Mutating a minibinder against a Hyphomicrobium transporter

The binder covers a long stretch of a Hyphomicrobium transporter, running beside several β-strands and across neighbouring helices and loops. This surface mixes backbone hydrogen-bonding groups with nonpolar and charged side chains. The target sequence may be a single domain of the protein, and the binder is a 90-residue minibinder.

Target: MPVLPDLPATEAAIVEMTNAFRARNGLSPVVQNPKLTAAAVAYAKTLTAYKGLSHTADGTTAAQRIDAVRYGHCQIAENLASLLDSRGFTASEYARSAVEGWENSPGHRRNMLLPHVTETGVGIARAPTKEPKYIAVQLFARPVTFKYKFKVVNRAQHAITYALNGKDNTIEPREIVTHTACTPGTLAFNQGVDPIRTFTAEGGAVFAIKPNANGSGAAVTLEAANDSKR

Starting design: MRDAEIESAMLIGNRAMARVRLPDGTRVRLEFTFDPDGDPLFKLVVEDPRGPTLEEVLAAFRAFRRAFPAENFSFDDGLNEEEERERERE

This is the structural model for those sequences.
């Protein structure tokens, strides 16, 4: 007789094993979220009606499914697996096999190791096959509450080019640029400033460019523009 | 008359692996990976030093196909999305 796993226990085991993998890679744990779990369970059930695995099996995207459970996000990820064993699974056997399978798949591994996701949800559903076959959906998300804004202000007399996470931005004299971001940003002012500076962007920050007092180009400083506005 | 039986299998994105038991008890292990940026990998391993017969290959593949019909393999080995950064000028 095949062993039938307790599905909530299996879902919890996947979270635990994923967090063990994250810890071995120097990352903070992800926390189970009920809305993400509901979305994952619903999609796992949907997938049992299809012959293969797809992130869009029913025409919806992962973002749409997460929106439908009223989870606000600015970063998401989704891993899928379908596992079968004629003897069935214990909860720990299924969870180990799924997590190791994802660990050994580069894109799935990358999703488990996303440094800025904070929450997860796992759902498992039994496929309507003779053999014990279960489909797993693993979601990761960064809540929308992590979105932040910061400003770059050019009070110098010439255009300055700076990089935000390696992407160049040009700011003209007297211009203010407001950036909206989800994940931590690295600002690099490597051109037209002395000294060159690198910062981590934070909500409410103002990075001001202004002429050097000694006339040797421009300088960039982090200003606290009304810190109460964070 | 007895057909091959699947013992275990896994489908994760563009990877599939299966262990199949043939009617005579011989086990065949299938591995299939389809990587759009690399060479496809197909392995079949039989627990017999002589290697697989064509009949063994076909029986194992039929058992795998019954468990995982050969449609909609995902070439996406995991999905992630981050909202694009936005900027406003003043």
């Amino acid at each position: 007789m095949p062993v039938l796993p307790d599905l909530p226990a299996t879902e919890a085991a996947i979270v635990e094993m994923t967090n063990a993998f994250r810890a071995r890679n120097g990352l903070s744990p992800v926390v189970q979220n009920p809305k993400l779990t509901a979305a994952a369970v619903a999609y796992a059930k949907t997938l049992t009606a299809y012959k293969g695995l797809s992130h869009t099996a029913d025409g919806t995207t992962a973002a749409q499914r997460i929106d439908a459970v009223r989870y606000g996000h600015c970063q998401i990820a989704e891993n899928l697996a379908s596992l079968l064993d004629s003897r069935g699974f214990t909860a720990s056997e299924y969870a180990r096999s799924a997590v190791e399978g994802w660990e050994n798949s580069p894109g799935h591994r990358r999703n488990m190791l996303l440094p800025h996701v904070t929450e997860t949800g796992v759902g498992i559903a039994r496929a309507p096959t003779k053999e014990p076959k279960y489909i797993a959906v693993q979601l990761f998300a960064r809540p929308v509450t992590f979105k932040y804004k910061f400003k770059v202000v050019n009070r110098a007399q010439h255009a300055i080019t700076y990089a935000l996470n390696g992407k160049d931005n040009t700011i003209e004299p007297r211009e203010i640029v407001t950036h909206t971001a989800c994940t931590p940003g690295t600002l690099a002012f490597n051109q037209g400033v002395d000294p060159i500076r690198t910062f981590t962007a934070e909500g409410g920050a103002v990075f001001a460019i202004k002429p050097n007092a000694n006339g040797s180009g421009a300088a960039v400083t982090l200003e606290a523009a009304n810190d109460s506005k964070r | 008359m007895r057909d091959a039986e699947i013992e275990s299998a896994m489908l994760i994105g563009n990877r599939a692996m299966a262990r199949v038991r043939l009617p005579d008890g011989t086990r065949v292990r299938l591995e299939f990976t389809f990587d759009p940026d690399g060479d496809p990998l197909f392995k079949l391993v039989v627990e017999d030093p002589r290697g697989p017969t064509l009949e063994e290959v076909l029986a194992a593949f039929r058992a795998f196909r019954r468990a995982f019909p050969a449609e909609n393999f995902s070439f996406d080995d995991g999905l992630n999305e981050e909202e694009e950064r936005e900027r406003e000028r003043e």

Nothing here is measured in a lab: the structures are computed, and each effect is judged from the predicted interface. Every step mutates the working design, the best one so far, and is compared with it.

Step 1. What does E71→M/R85→P, a pair of mutations in binder loops, do to the starting design?

Result: It is predicted to be neutral and is not kept. Position 71 has no stable contact with the target as either residue. Binder R85 rests against target L164 and hydrogen-bonds to T183, and proline gives up both interactions, which suggests that they contribute little.

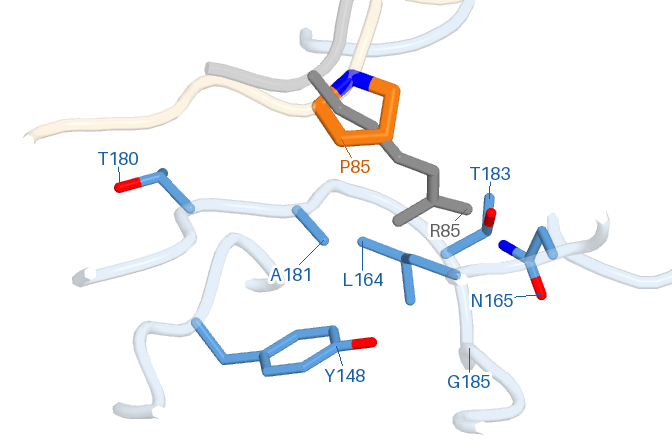
R85→P near target L164, T180 and T183, with the old side chain in gray, the new one in orange and target residues in blue. Dashes in these pictures mark polar contacts in a single prediction; the discussion ignores those that don't recur across predictions.

Step 2. How does the binder fare with I12→V/R85→M, which shortens one loop side chain and uncharges another?

Result: The prediction is about level, so the working design stays. Valine touches the same target residues as isoleucine: A81, G101, W102 and H108. Both side chains are branched and nonpolar, probably making the exchange easy. Methionine at 85 loses the hydrogen bond to target T183 but lies against L164, T180 and A181.

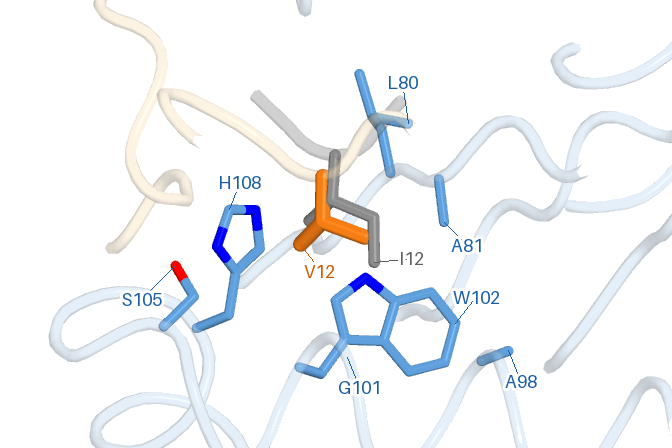
I12→V among target A81, G101, W102 and H108.

Step 3. Does E83→D/R89→K matter, given that it preserves the charges in a binder loop and the terminal strand?

Result: Predicted binding is essentially unchanged, and the pair is dropped. The shorter aspartate retains both the backbone hydrogen bond to target C74 and the salt bridge to K147. Lysine at 89 still touches target E175 but no longer forms a salt bridge with it, so that bridge appears dispensable.

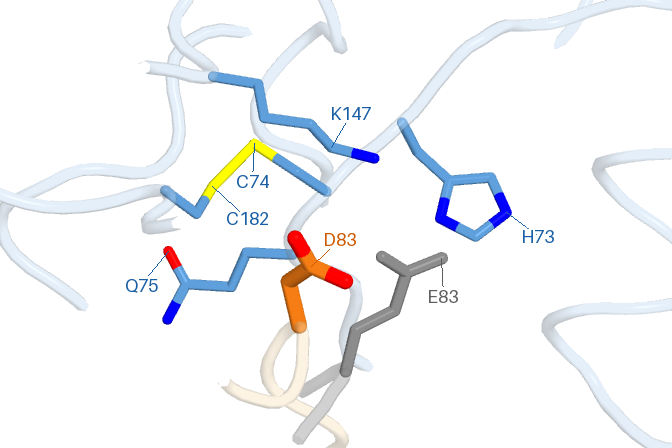
E83→D beside target C74 and K147.

Step 4. What follows from I12→D/D76→A, which adds an acid to one binder loop and removes one from another?

Result: The pair is predicted to be strongly deleterious and is discarded. Beforehand, binder I12 nestles against target A81 and W102, while D76 touches target H55. The mutant cannot be placed reliably, so its contacts are unknown. Burying a charge in the largely nonpolar site that accepts valine is a plausible cause, although D76→A may share the blame.

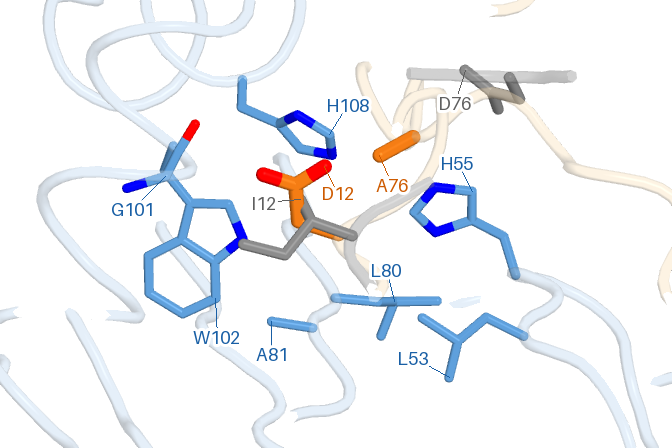
I12→D and D76→A with target H55, A81, W102 and H108.

Step 5. What is the effect of S8→M/F68→Q, in the binder's first strand and a loop?

Result: This variant comes out far behind in the prediction and is set aside. In the working design, S8 lies against target D85 and F68 against target K133. The mutant has no trustworthy binding geometry. Methionine may crowd the strand, or the aromatic ring may be missed, but the two effects cannot be separated.

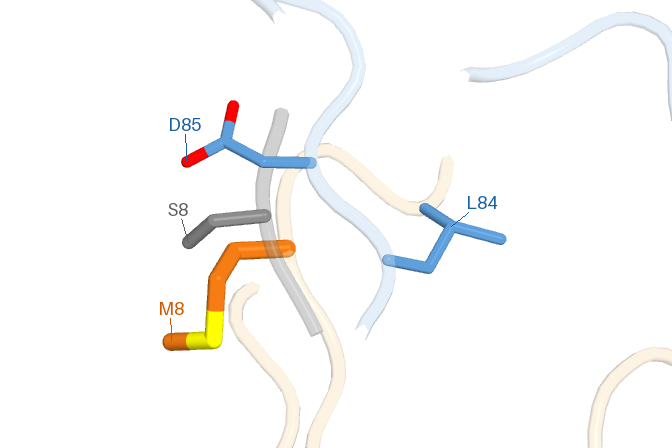
S8→M next to target L84 and D85.

Step 6. What happens when G13→K gives a binder loop glycine a long, positive side chain?

Result: It is predicted to impair binding, and glycine stays. G13 only grazes target H108, whereas lysine hydrogen-bonds to the backbone of L53 and contacts L53, S54 and L80. However, the binder shifts, and its L79 loses backbone pairing with target E78 and contact with H55. The local gains seem to come at the expense of the fit elsewhere.

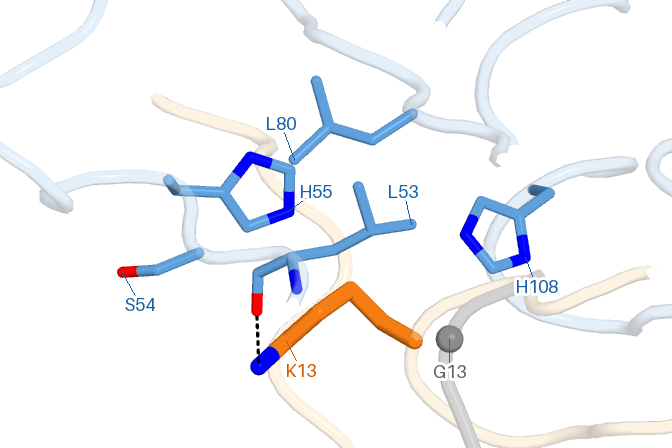
G13→K with target L53, S54, L80 and H108.

Step 7. How do the binder's two C-terminal strands respond to E81→F/E88→N?

Result: The predicted effect is neutral, and neither mutation is retained. Phenylalanine touches target A63 as well as I76 but loses the backbone hydrogen bond to I76. Asparagine at 88 no longer pairs with target T178 and merely brushes E175 and I176. New nonpolar contact may offset the losses, or this stretch may tolerate looser pairing.

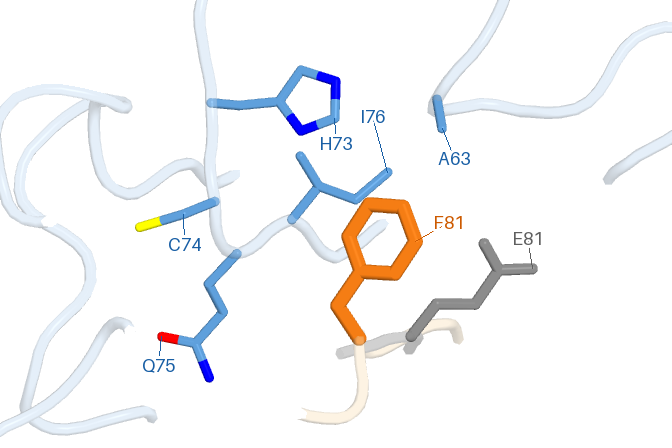
E81→F near target A63 and I76.

Step 8. What about E81→A/E90→R, in those same binder strands?

Result: It ties with the working design in the prediction and is not adopted. Alanine preserves the contact and backbone bond with target I76, suggesting that position 81 does not need an acid. Arginine at 90 switches its backbone bond from target I176 to R174 and sits near the like charge of target K151, with no evident net cost.

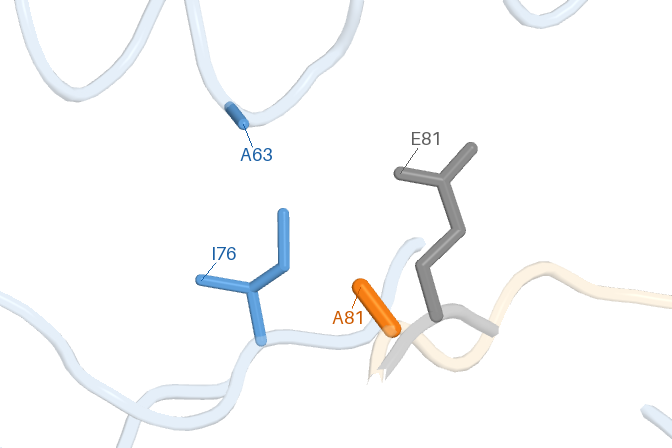
E81→A with target A63 and I76.

Step 9. Where does E7→Q/A9→K, which makes the first strand more positive, leave the binder?

Result: It is predicted to impair binding severely and is rejected. Binder E7 and A9 pair through their backbones with target S86 and L84, respectively, and no dependable arrangement emerges for the mutant. Lysine's bulk or the shift in charge could disturb this pairing, but neither mutation is tested alone.

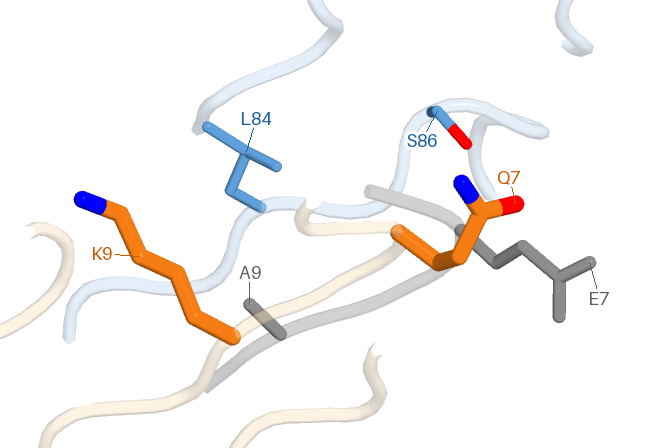
E7→Q and A9→K alongside target L84 and S86.

Step 10. What does E90→R do by itself at the binder's C-terminus?

Result: Alone, it is predicted to be neutral, so glutamate remains. The backbone bond again moves from target I176 to R174, while contact with I176 persists. Reversing the charge probably matters little because this residue holds on largely through its main chain.

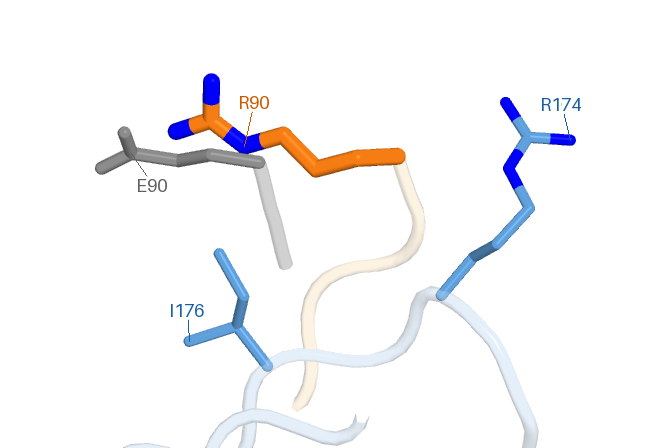
E90→R near target R174 and I176, with the old binder laid onto the new pose.

Step 11. How does L11→D, an acid in place of a nonpolar residue in the binder's first strand, turn out?

Result: It is predicted to improve binding and enters the working design. Like leucine, aspartate touches target L53 and pairs with the backbone of S82. Nearby, binder M10 takes over from I12 in touching target G101, and I12 gains a backbone hydrogen bond to target H108, while contacts with target E131 and K133 are lost. The segment may settle more favorably, though the contacts at 11 itself do not explain the gain.

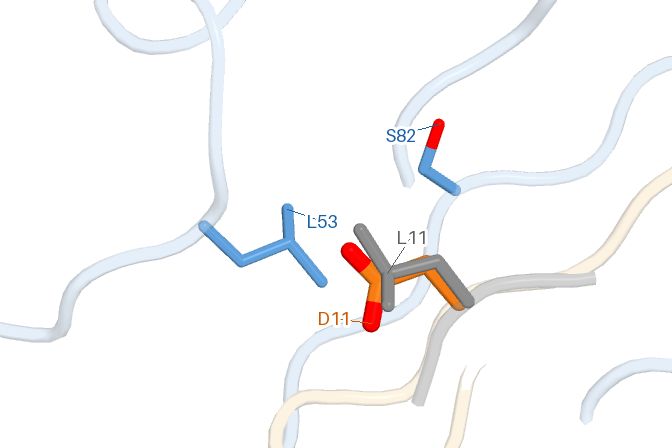
L11→D beside target L53 and S82.

Step 12. With D11 in place, what comes of P69→E in a binder loop?

Result: The mutant falls far behind in the prediction, and proline is retained. P69 rests on target K51, but glutamate finds no lasting partner despite its complementary charge. Binder E71 gains a salt bridge to target K133, yet I12 loses its hold on target H108 and M10 leaves target G101. Proline's rigidity may help to position distant parts of the interface.

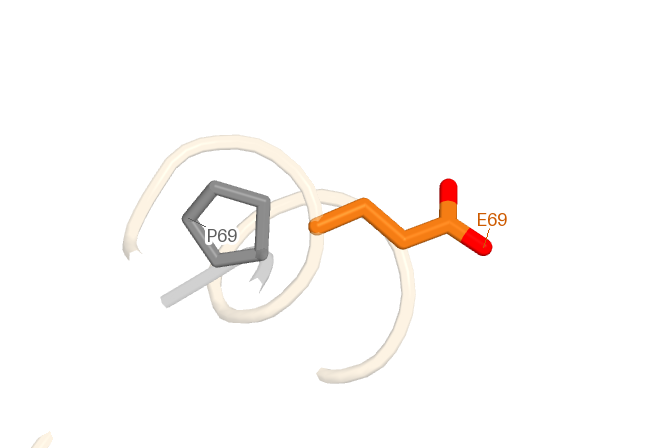
P69→E with the old binder laid onto the new pose and no target residue close enough to draw.

Step 13. What does enlarging two small binder loop residues, A70→E/G78→W, bring about?

Result: A large loss of binding is predicted, and the pair is abandoned. Before the change, A70 touches target K51 and the G78 backbone hydrogen-bonds to target H108. Afterwards the binder's placement is too uncertain to read. Tryptophan may not fit where glycine approaches the target so closely, though the glutamate could also be responsible.

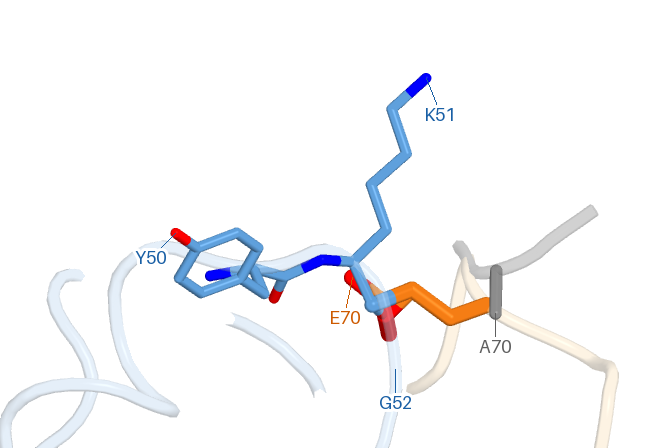
A70→E near target Y50, K51 and G52.

Step 14. How does N14→D/A67→E, adding acids to a binder loop and helix, compare?

Result: The pair is predicted to be beneficial, and both mutations are carried forward. Where the old residues make only glancing contact, D14 hydrogen-bonds to target S105 and E67 forms a salt bridge with target K133. Binder R15 also gains a bond to the backbone of target N104, while D76 and D77 lose bonds to target H55 and H108. Each new acid finds a suitable partner, so either could account for the gain.

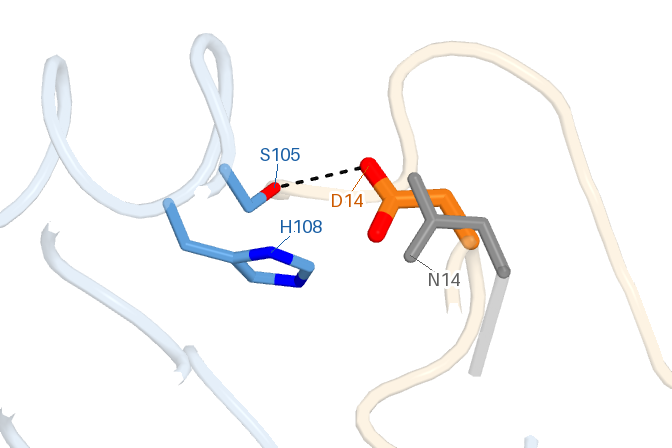
N14→D with target S105 and H108.

Step 15. What is the outcome of A9→S/D39→N, in the binder's first and fourth strands?

Result: It comes out ahead in the prediction and becomes the working design. Serine keeps alanine's backbone pairing with target L84, and position 39 has no persistent target contact before or after. Elsewhere, binder D14 settles against target H108 and N72 leaves target G52. These small differences do not reveal which mutation helps, or why.

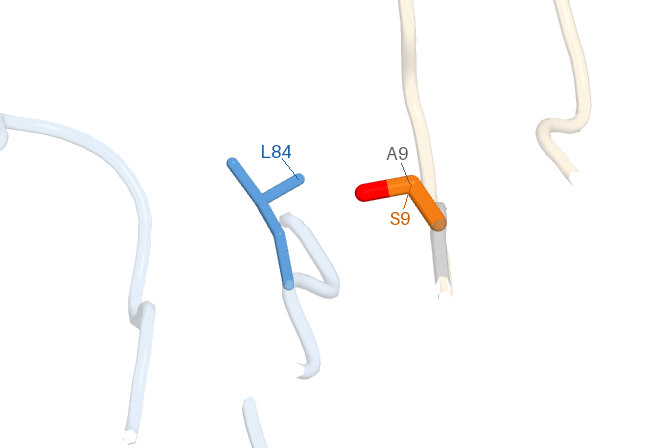
A9→S next to target L84.

Step 16. What does the charge reversal E90→K do in the binder's terminal strand?

Result: It is predicted to be neutral and is not taken up. Lysine keeps the backbone bond to target I176, again suggesting that charge at 90 is unimportant. A salt bridge appears between binder E67 and target K51 without a clear net benefit.

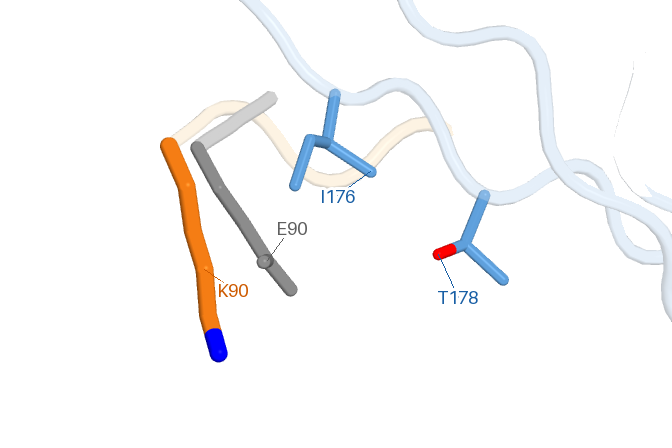
E90→K beside target I176 and T178.

The best design is the one from step 15. It carries A9→S/L11→D/N14→D/D39→N/A67→E, comes out far ahead of the start in the prediction, and has a confidently modelled interface.

Final design: MRDAEIESSMDIGDRAMARVRLPDGTRVRLEFTFDPDGNPLFKLVVEDPRGPTLEEVLAAFRAFRREFPAENFSFDDGLNEEEERERERE

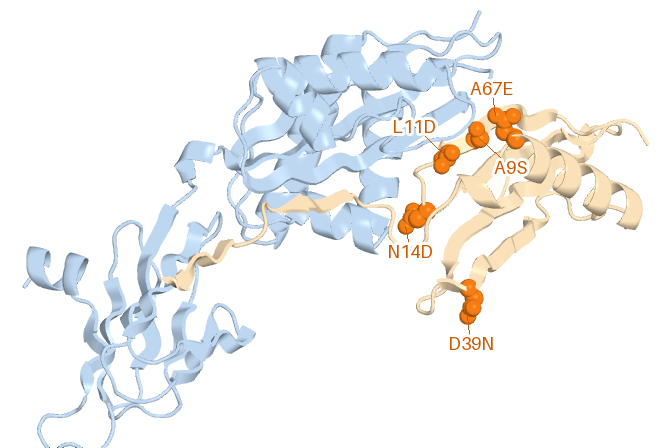
The whole final complex, with the target in pale blue, the binder in pale orange and side chains that differ from the start as orange spheres.

The predictions favor a binder that pairs its backbone with the target's. Binder positions 7, 9 and 11 pair with target S86, L84 and S82; positions 79, 81 and 83 with E78, I76 and C74; and positions 86, 88 and 90 with T180, T178 and I176. The C-terminal stretch is forgiving, accepting varied side chains at 81, 85 and 90 and either acid at 83, opposite target K147.

The first strand and its adjoining loop appear more selective. The predictions favor a small residue at 9, aspartate at 11, a branched nonpolar side chain at 12 against target A81 and W102, and glycine over lysine at 13. Acids at 14 and 67 are favored together, as is serine at 9 with asparagine at 39. They argue against replacing binder P69 with glutamate. On the less certain evidence of paired mutations, they also argue against an acid at 12, bulky residues at 8, 9 or 78, and losing the aromatic ring at 68.